# Editing a minibinder against a Gemmatimonas four helix bundle protein

Target, a four helix bundle protein from Gemmatimonas: MAEIVWRETMSCAPGLSMHTVRQIRTSSESVGANIAEGNRRTPKEFRRYLNIALGSANETDSHLVTLMNRGLIDLRIALQVRDDLATLKRMIIALQKTLL

Starting binder: MARRRPSPNSPEGRRERRSLLRRIPILHLIIARRLTRQIASISGDEDDEREARASPLRQARRFRPVLRSD

All structures and binding effects here were predicted by computation, not measured in experiments.

## Step 1: Ile20, Arg39, Thr57, Glu61

The binder received isoleucine in place of Leu20, arginine in place of Ile39, threonine in place of Leu57 and glutamate in place of Arg61. The predicted effect was strongly negative, and no reliable complex emerged. Leu20 had rested against target Met91, Ala94 and Leu95, and Ile39 against target Val21 and Ile24, so two hydrophobic patches may have been disturbed. The starting binder remained the working design.

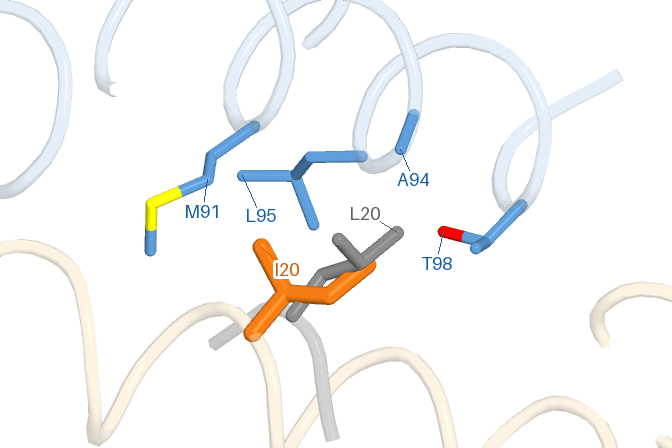
Isoleucine (orange) in place of Leu20 (gray), with target Met91, Ala94 and Leu95 (blue). Each close-up shows one of several predicted models, with close polar atoms joined by dashes; the text counts only contacts that most of the models share.

## Step 2: Val20, Tyr21

Valine in place of Leu20 and tyrosine in place of Leu21 had a strongly negative predicted effect. The binder's placement became uncertain. Valine may have been too short, or tyrosine too bulky for Leu21's spot beside target Phe46 and Leu95.

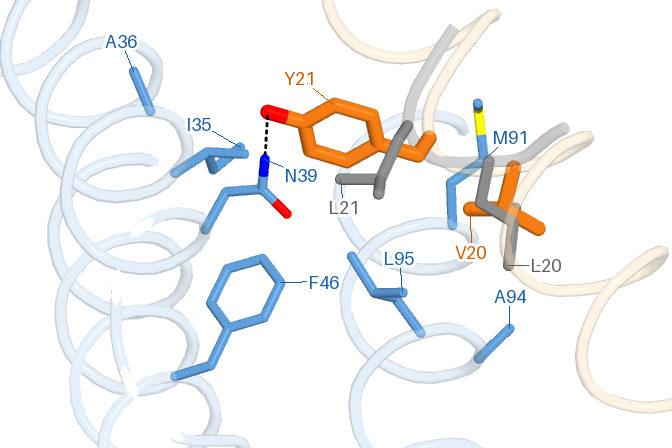
Valine and tyrosine in place of Leu20 and Leu21, with target Phe46, Met91 and Leu95.

## Step 3: Leu24, Lys28, Tyr56, Thr64

With leucine in place of Ile24, lysine in place of His28, tyrosine in place of Pro56 and threonine in place of Arg64, the predicted effect was negative. The first two kept their target partners and the others made no lasting contact, leaving the cause unclear.

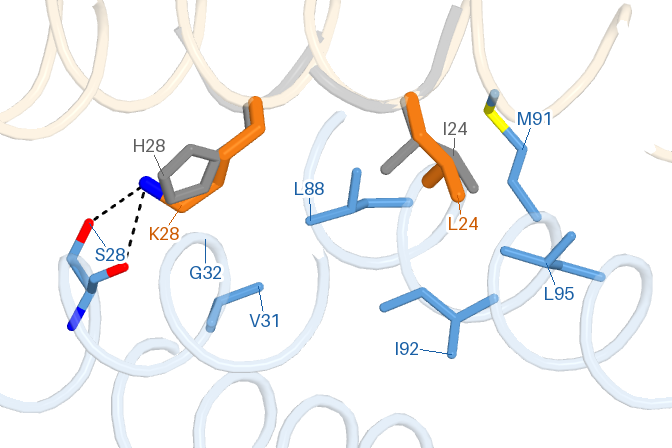
Leucine and lysine in place of binder Ile24 and His28, with target Ser28, Leu88 and Ile92.

## Step 4: Ala20, Pro27

The predicted effect of alanine in place of Leu20 and proline in place of Leu27 was strongly negative. No dependable pose resulted. Alanine offers little hydrophobic surface, and proline probably distorted the first helix where Leu27 had met target Asp84, Thr87 and Leu88.

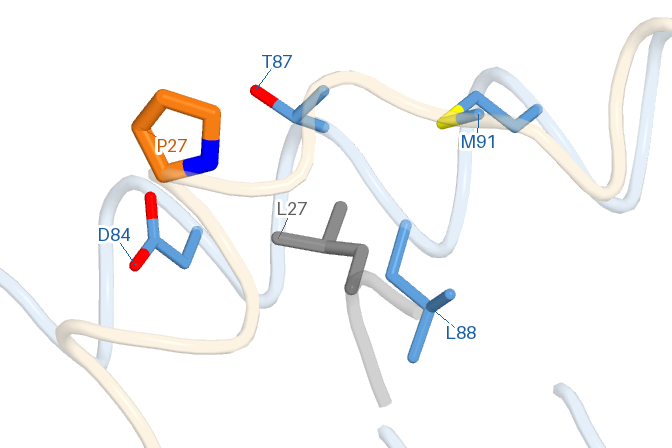
Proline in place of Leu27, overlaid on the earlier pose, with target Asp84, Thr87 and Leu88.

## Step 5: Arg39, Ile63

Arginine in place of Ile39 and isoleucine in place of Phe63 gave a negative predicted effect. The binder shifted, and position 39 lost target Ile24 while bringing positive charge near target Arg25, suggesting repulsion.

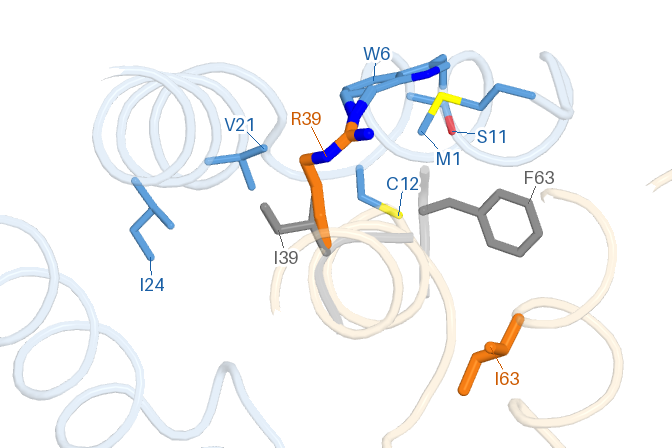
Arginine and isoleucine in place of Ile39 and Phe63, with target Val21 and Ile24.

## Step 6: Thr16, Ser66

For threonine in place of Glu16 and serine in place of Val66, the predicted effect was roughly neutral. Although the binder moved, position 16 still touched target Thr98 and position 66 still lacked a steady partner. Neither edit was kept.

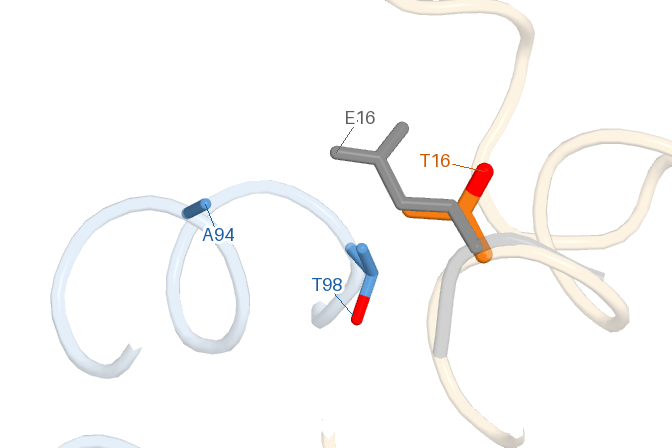
Threonine in place of Glu16, with target Ala94 and Thr98.

## Step 7: Arg28, Gln34, Met57, Leu64

This step put arginine in place of His28, glutamine in place of Arg34, methionine in place of Leu57 and leucine in place of Arg64. Its predicted effect was strongly negative. In the altered pose, position 28 lost target Leu88 and a hydrogen bond to the target's Ser28 backbone, while position 34 lost its salt bridge to target Asp84. Either edit could have mattered.

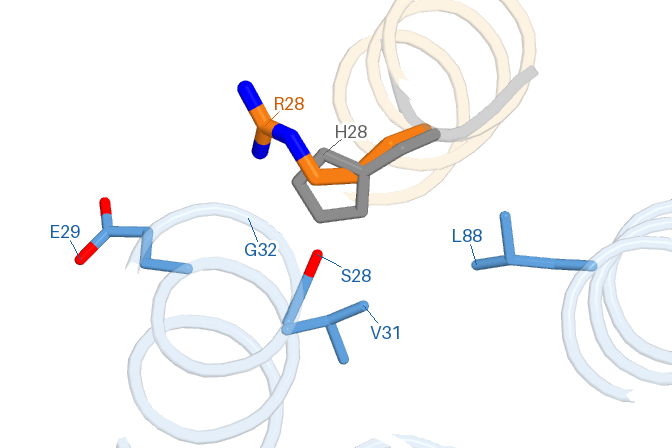
Arginine in place of His28, with target Ser28, Val31, Gly32 and Leu88.

## Step 8: Val28, Asn35

Pairing valine in place of His28 with asparagine in place of Leu35 had a strongly negative predicted effect. The binder shifted, and Val28 lacked the hydrogen bond to target Ser28. Asn35 lost target Leu64 and Val81, plausibly because a small polar amide suits that greasy patch poorly.

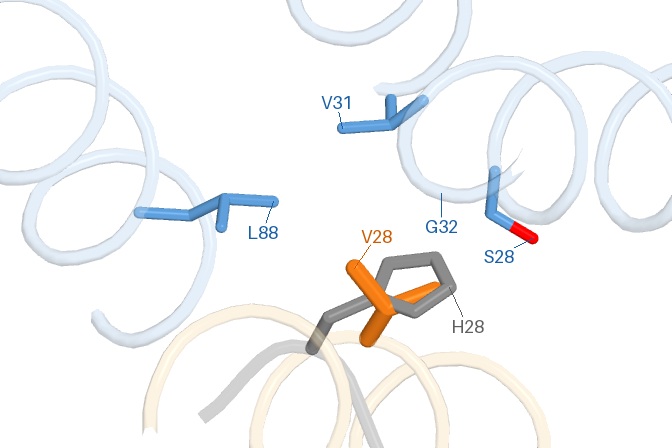
Valine in place of His28, with target Ser28, Val31 and Leu88.

## Step 9: Ala20, Tyr63

The predicted effect of alanine in place of Leu20 and tyrosine in place of Phe63 was strongly negative. The pose changed, and Ala20 reached only target Leu95, losing Met91 and Ala94. Since Tyr63 found no stable partner, the shortened side chain was the likelier cause.

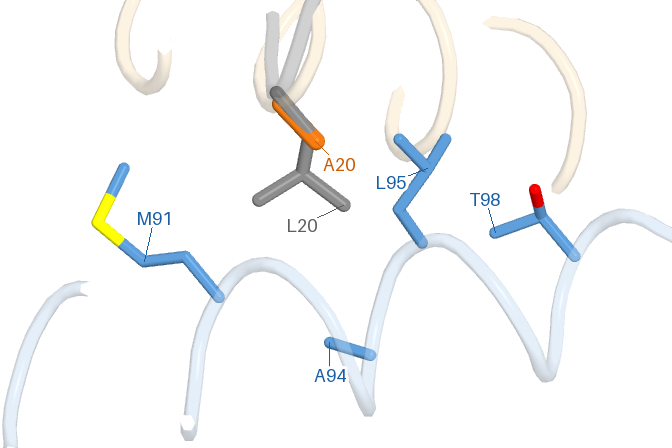
Alanine in place of Leu20, with target Met91, Ala94 and Leu95.

## Step 10: Asn23, Val34, Ala35, Tyr62

Asparagine in place of Arg23, valine in place of Arg34, alanine in place of Leu35 and tyrosine in place of Arg62 had a strongly negative predicted effect. The binder could not be placed reliably. Three contacting side chains had shrunk, probably sacrificing packing on target Met91, Leu64 and Val81 and the bridge to Asp84.

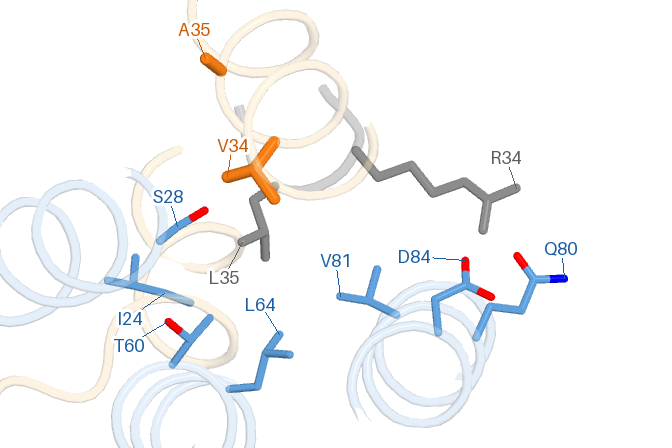
Alanine and valine in place of Leu35 and Arg34, overlaid on the earlier pose, with target Leu64, Val81 and Asp84.

## Step 11: Lys30, Glu38, Ser52, Glu65

With lysine in place of Ile30, glutamate in place of Gln38, serine in place of Ala52 and glutamate in place of Pro65, the predicted effect was positive. This became the working design.

Ile30 had only grazed target Asp84, whereas the longer, positively charged lysine lay against it and took over Arg34's salt bridge. Glu38 kept target Ile73 but lost Ile77 and a hydrogen bond to the Asp74 backbone. Ser52 and Glu65 made no lasting contact, though removing proline may have steadied the second helix, which touched the target in the shifted pose. No single edit could be credited.

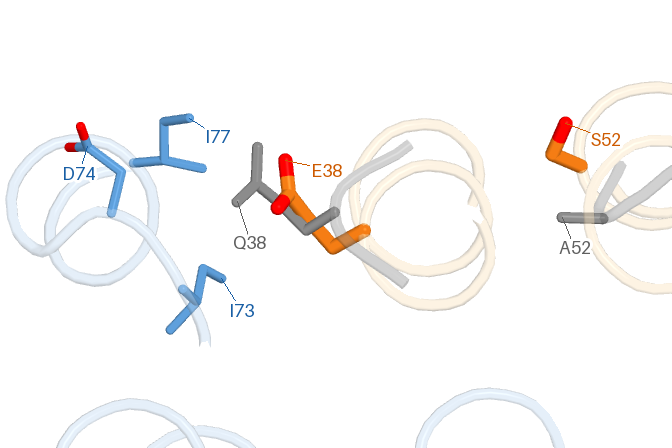
Glutamate and serine in place of Gln38 and Ala52, with target Ile73, Asp74 and Ile77.

## Step 12: Arg21, Met23, Pro35, Asp51

Next came arginine in place of Leu21, methionine in place of Arg23, proline in place of Leu35 and aspartate in place of Glu51. The predicted effect was strongly negative, with no trustworthy pose. Likely causes were charge beside hydrophobic target Phe46 and Leu95, and proline within the first helix.

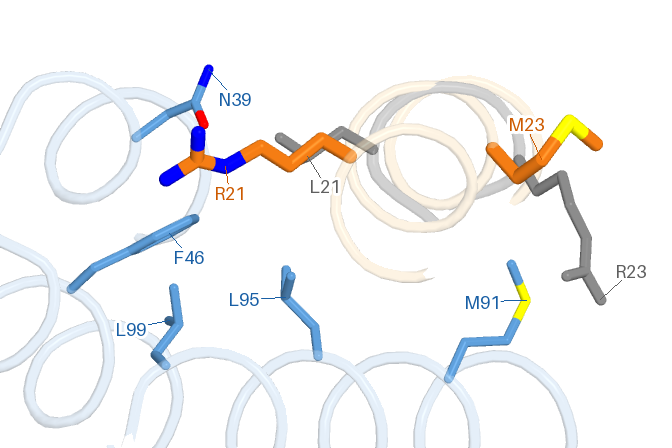
Arginine and methionine in place of Leu21 and Arg23, with target Phe46, Met91 and Leu95.

## Step 13: Thr45, Val62

Threonine in place of Asp45 and valine in place of Arg62 produced a negative predicted effect. Uncharged threonine gave up salt bridges to target Arg7 and Arg22, while the short valine scarcely reached target Ala36. Both losses may have contributed.

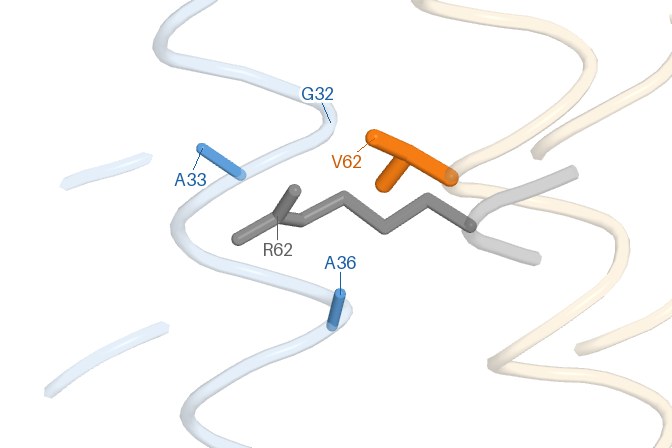
Valine in place of Arg62, with target Gly32, Ala33 and Ala36.

## Step 14: Ile5, Gly23, Phe27, Glu36

For isoleucine in place of Arg5, glycine in place of Arg23, phenylalanine in place of Leu27 and glutamate in place of Thr36, the predicted effect was negative. Phe27 kept leucine's partners, and Glu36 gained a salt bridge to target Arg25. Gly23, however, nearly lost target Met91 and may have loosened the helix.

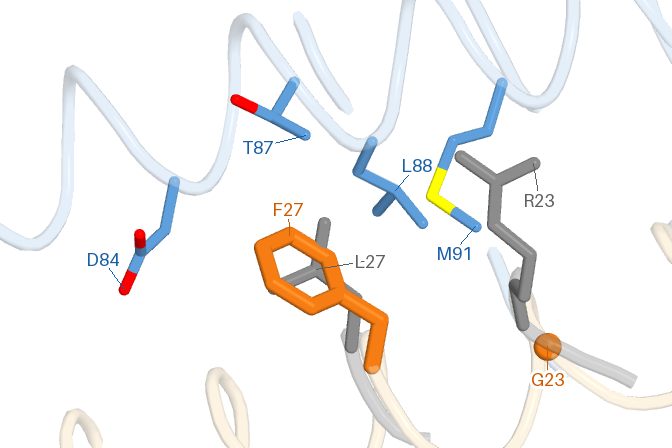
Phenylalanine and glycine in place of Leu27 and Arg23, with target Leu88 and Met91.

## Step 15: Asn16, Ile21, Met38, Glu45

Asparagine in place of Glu16, isoleucine in place of Leu21, methionine in place of Glu38 and glutamate in place of Asp45 had a negative predicted effect. The binder moved, and Met38 added target Ile77, Ala78 and Val81. Losses apparently outweighed this: Asn16 only brushed target Thr98, Ile21 missed target Phe46, and Glu45 dropped both salt bridges despite keeping the charge.

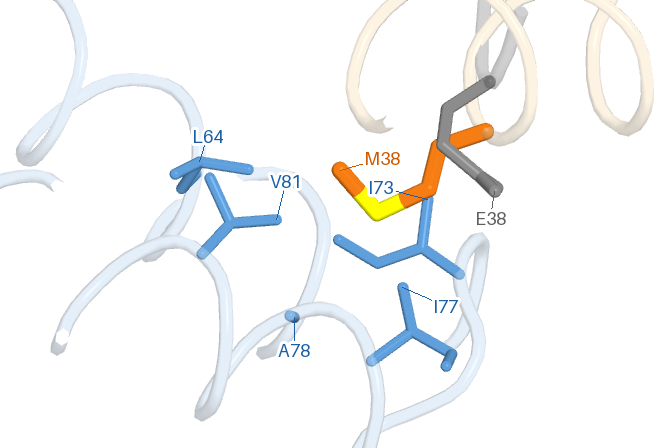
Methionine in place of Glu38, with target Ile73, Ile77, Ala78 and Val81.

## Step 16: Pro5, Arg30, Ile35, Ile66

The binder took proline in place of Arg5, arginine in place of Lys30, isoleucine in place of Leu35 and isoleucine in place of Val66, with a negative predicted effect. Pro5 lost target Lys97, and Arg30 bridged to target Asp84 without lying against it. Ile35 lost target Leu64, hinting that shape mattered as well as hydrophobicity.

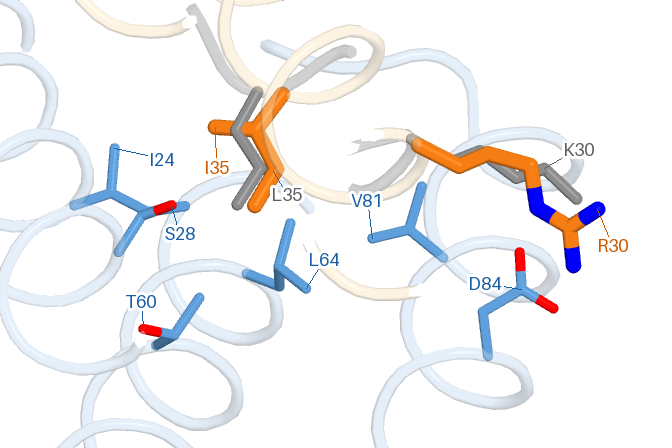
Isoleucine and arginine in place of Leu35 and Lys30, with target Leu64, Val81 and Asp84.

## Step 17: Ala16, Trp63

Alanine in place of Glu16 and tryptophan in place of Phe63 had a positive predicted effect, and both entered the working design. Ala16 hardly touched target Thr98, while Trp63 covered target Gly32 and Ile35 but no longer Ala36. Binder His28 regained its hydrogen bond, though it had also done so in rejected variants. The contacts did not explain the gain; alanine's helix preference or tryptophan's broader ring may have helped.

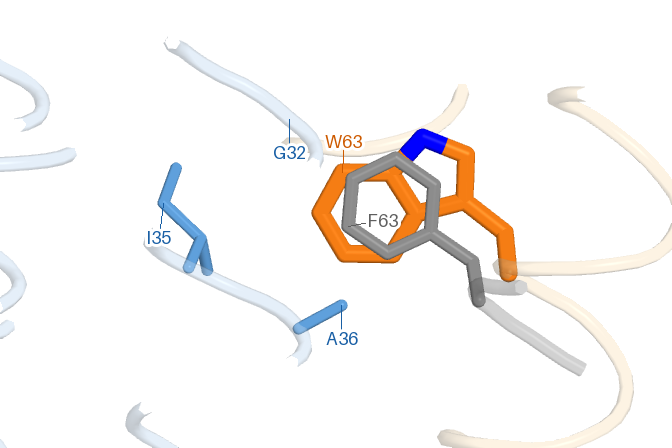
Tryptophan in place of Phe63, with target Gly32, Ile35 and Ala36.

## What the target wants

The best design, predicted to improve on the start, carried Ala16, Lys30, Glu38, Ser52, Trp63 and Glu65: MARRRPSPNSPEGRRARRSLLRRIPILHLKIARRLTREIASISGDEDDERESRASPLRQARRWREVLRSD

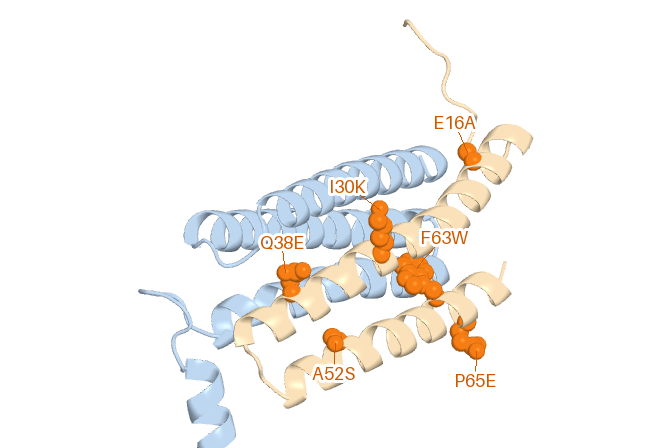
The final complex, with the target pale blue, the binder pale orange and changed side chains as orange spheres.

The predictions favored a hydrophobic face on the binder's first helix: Leu20, Leu21, Ile24, Leu27 and Ile31 along target residues 84 to 95, and Leu35 and Ile39 near target Ile24. Every variant replacing Leu20, His28 or Leu35 fared worse, though always alongside other edits.

Around that face, they favored His28 hydrogen bonding to the target backbone, Lys30 opposite target Asp84, and Asp45 opposite target Arg22. On the second helix, the favored design placed a long Arg62 and an aromatic Trp63 over target residues 32 to 36.

They disfavored combinations that shrank or charged the hydrophobic face, or put proline or glycine in the first helix. Even conservative edits, such as isoleucine in place of leucine, could cost modelled contacts.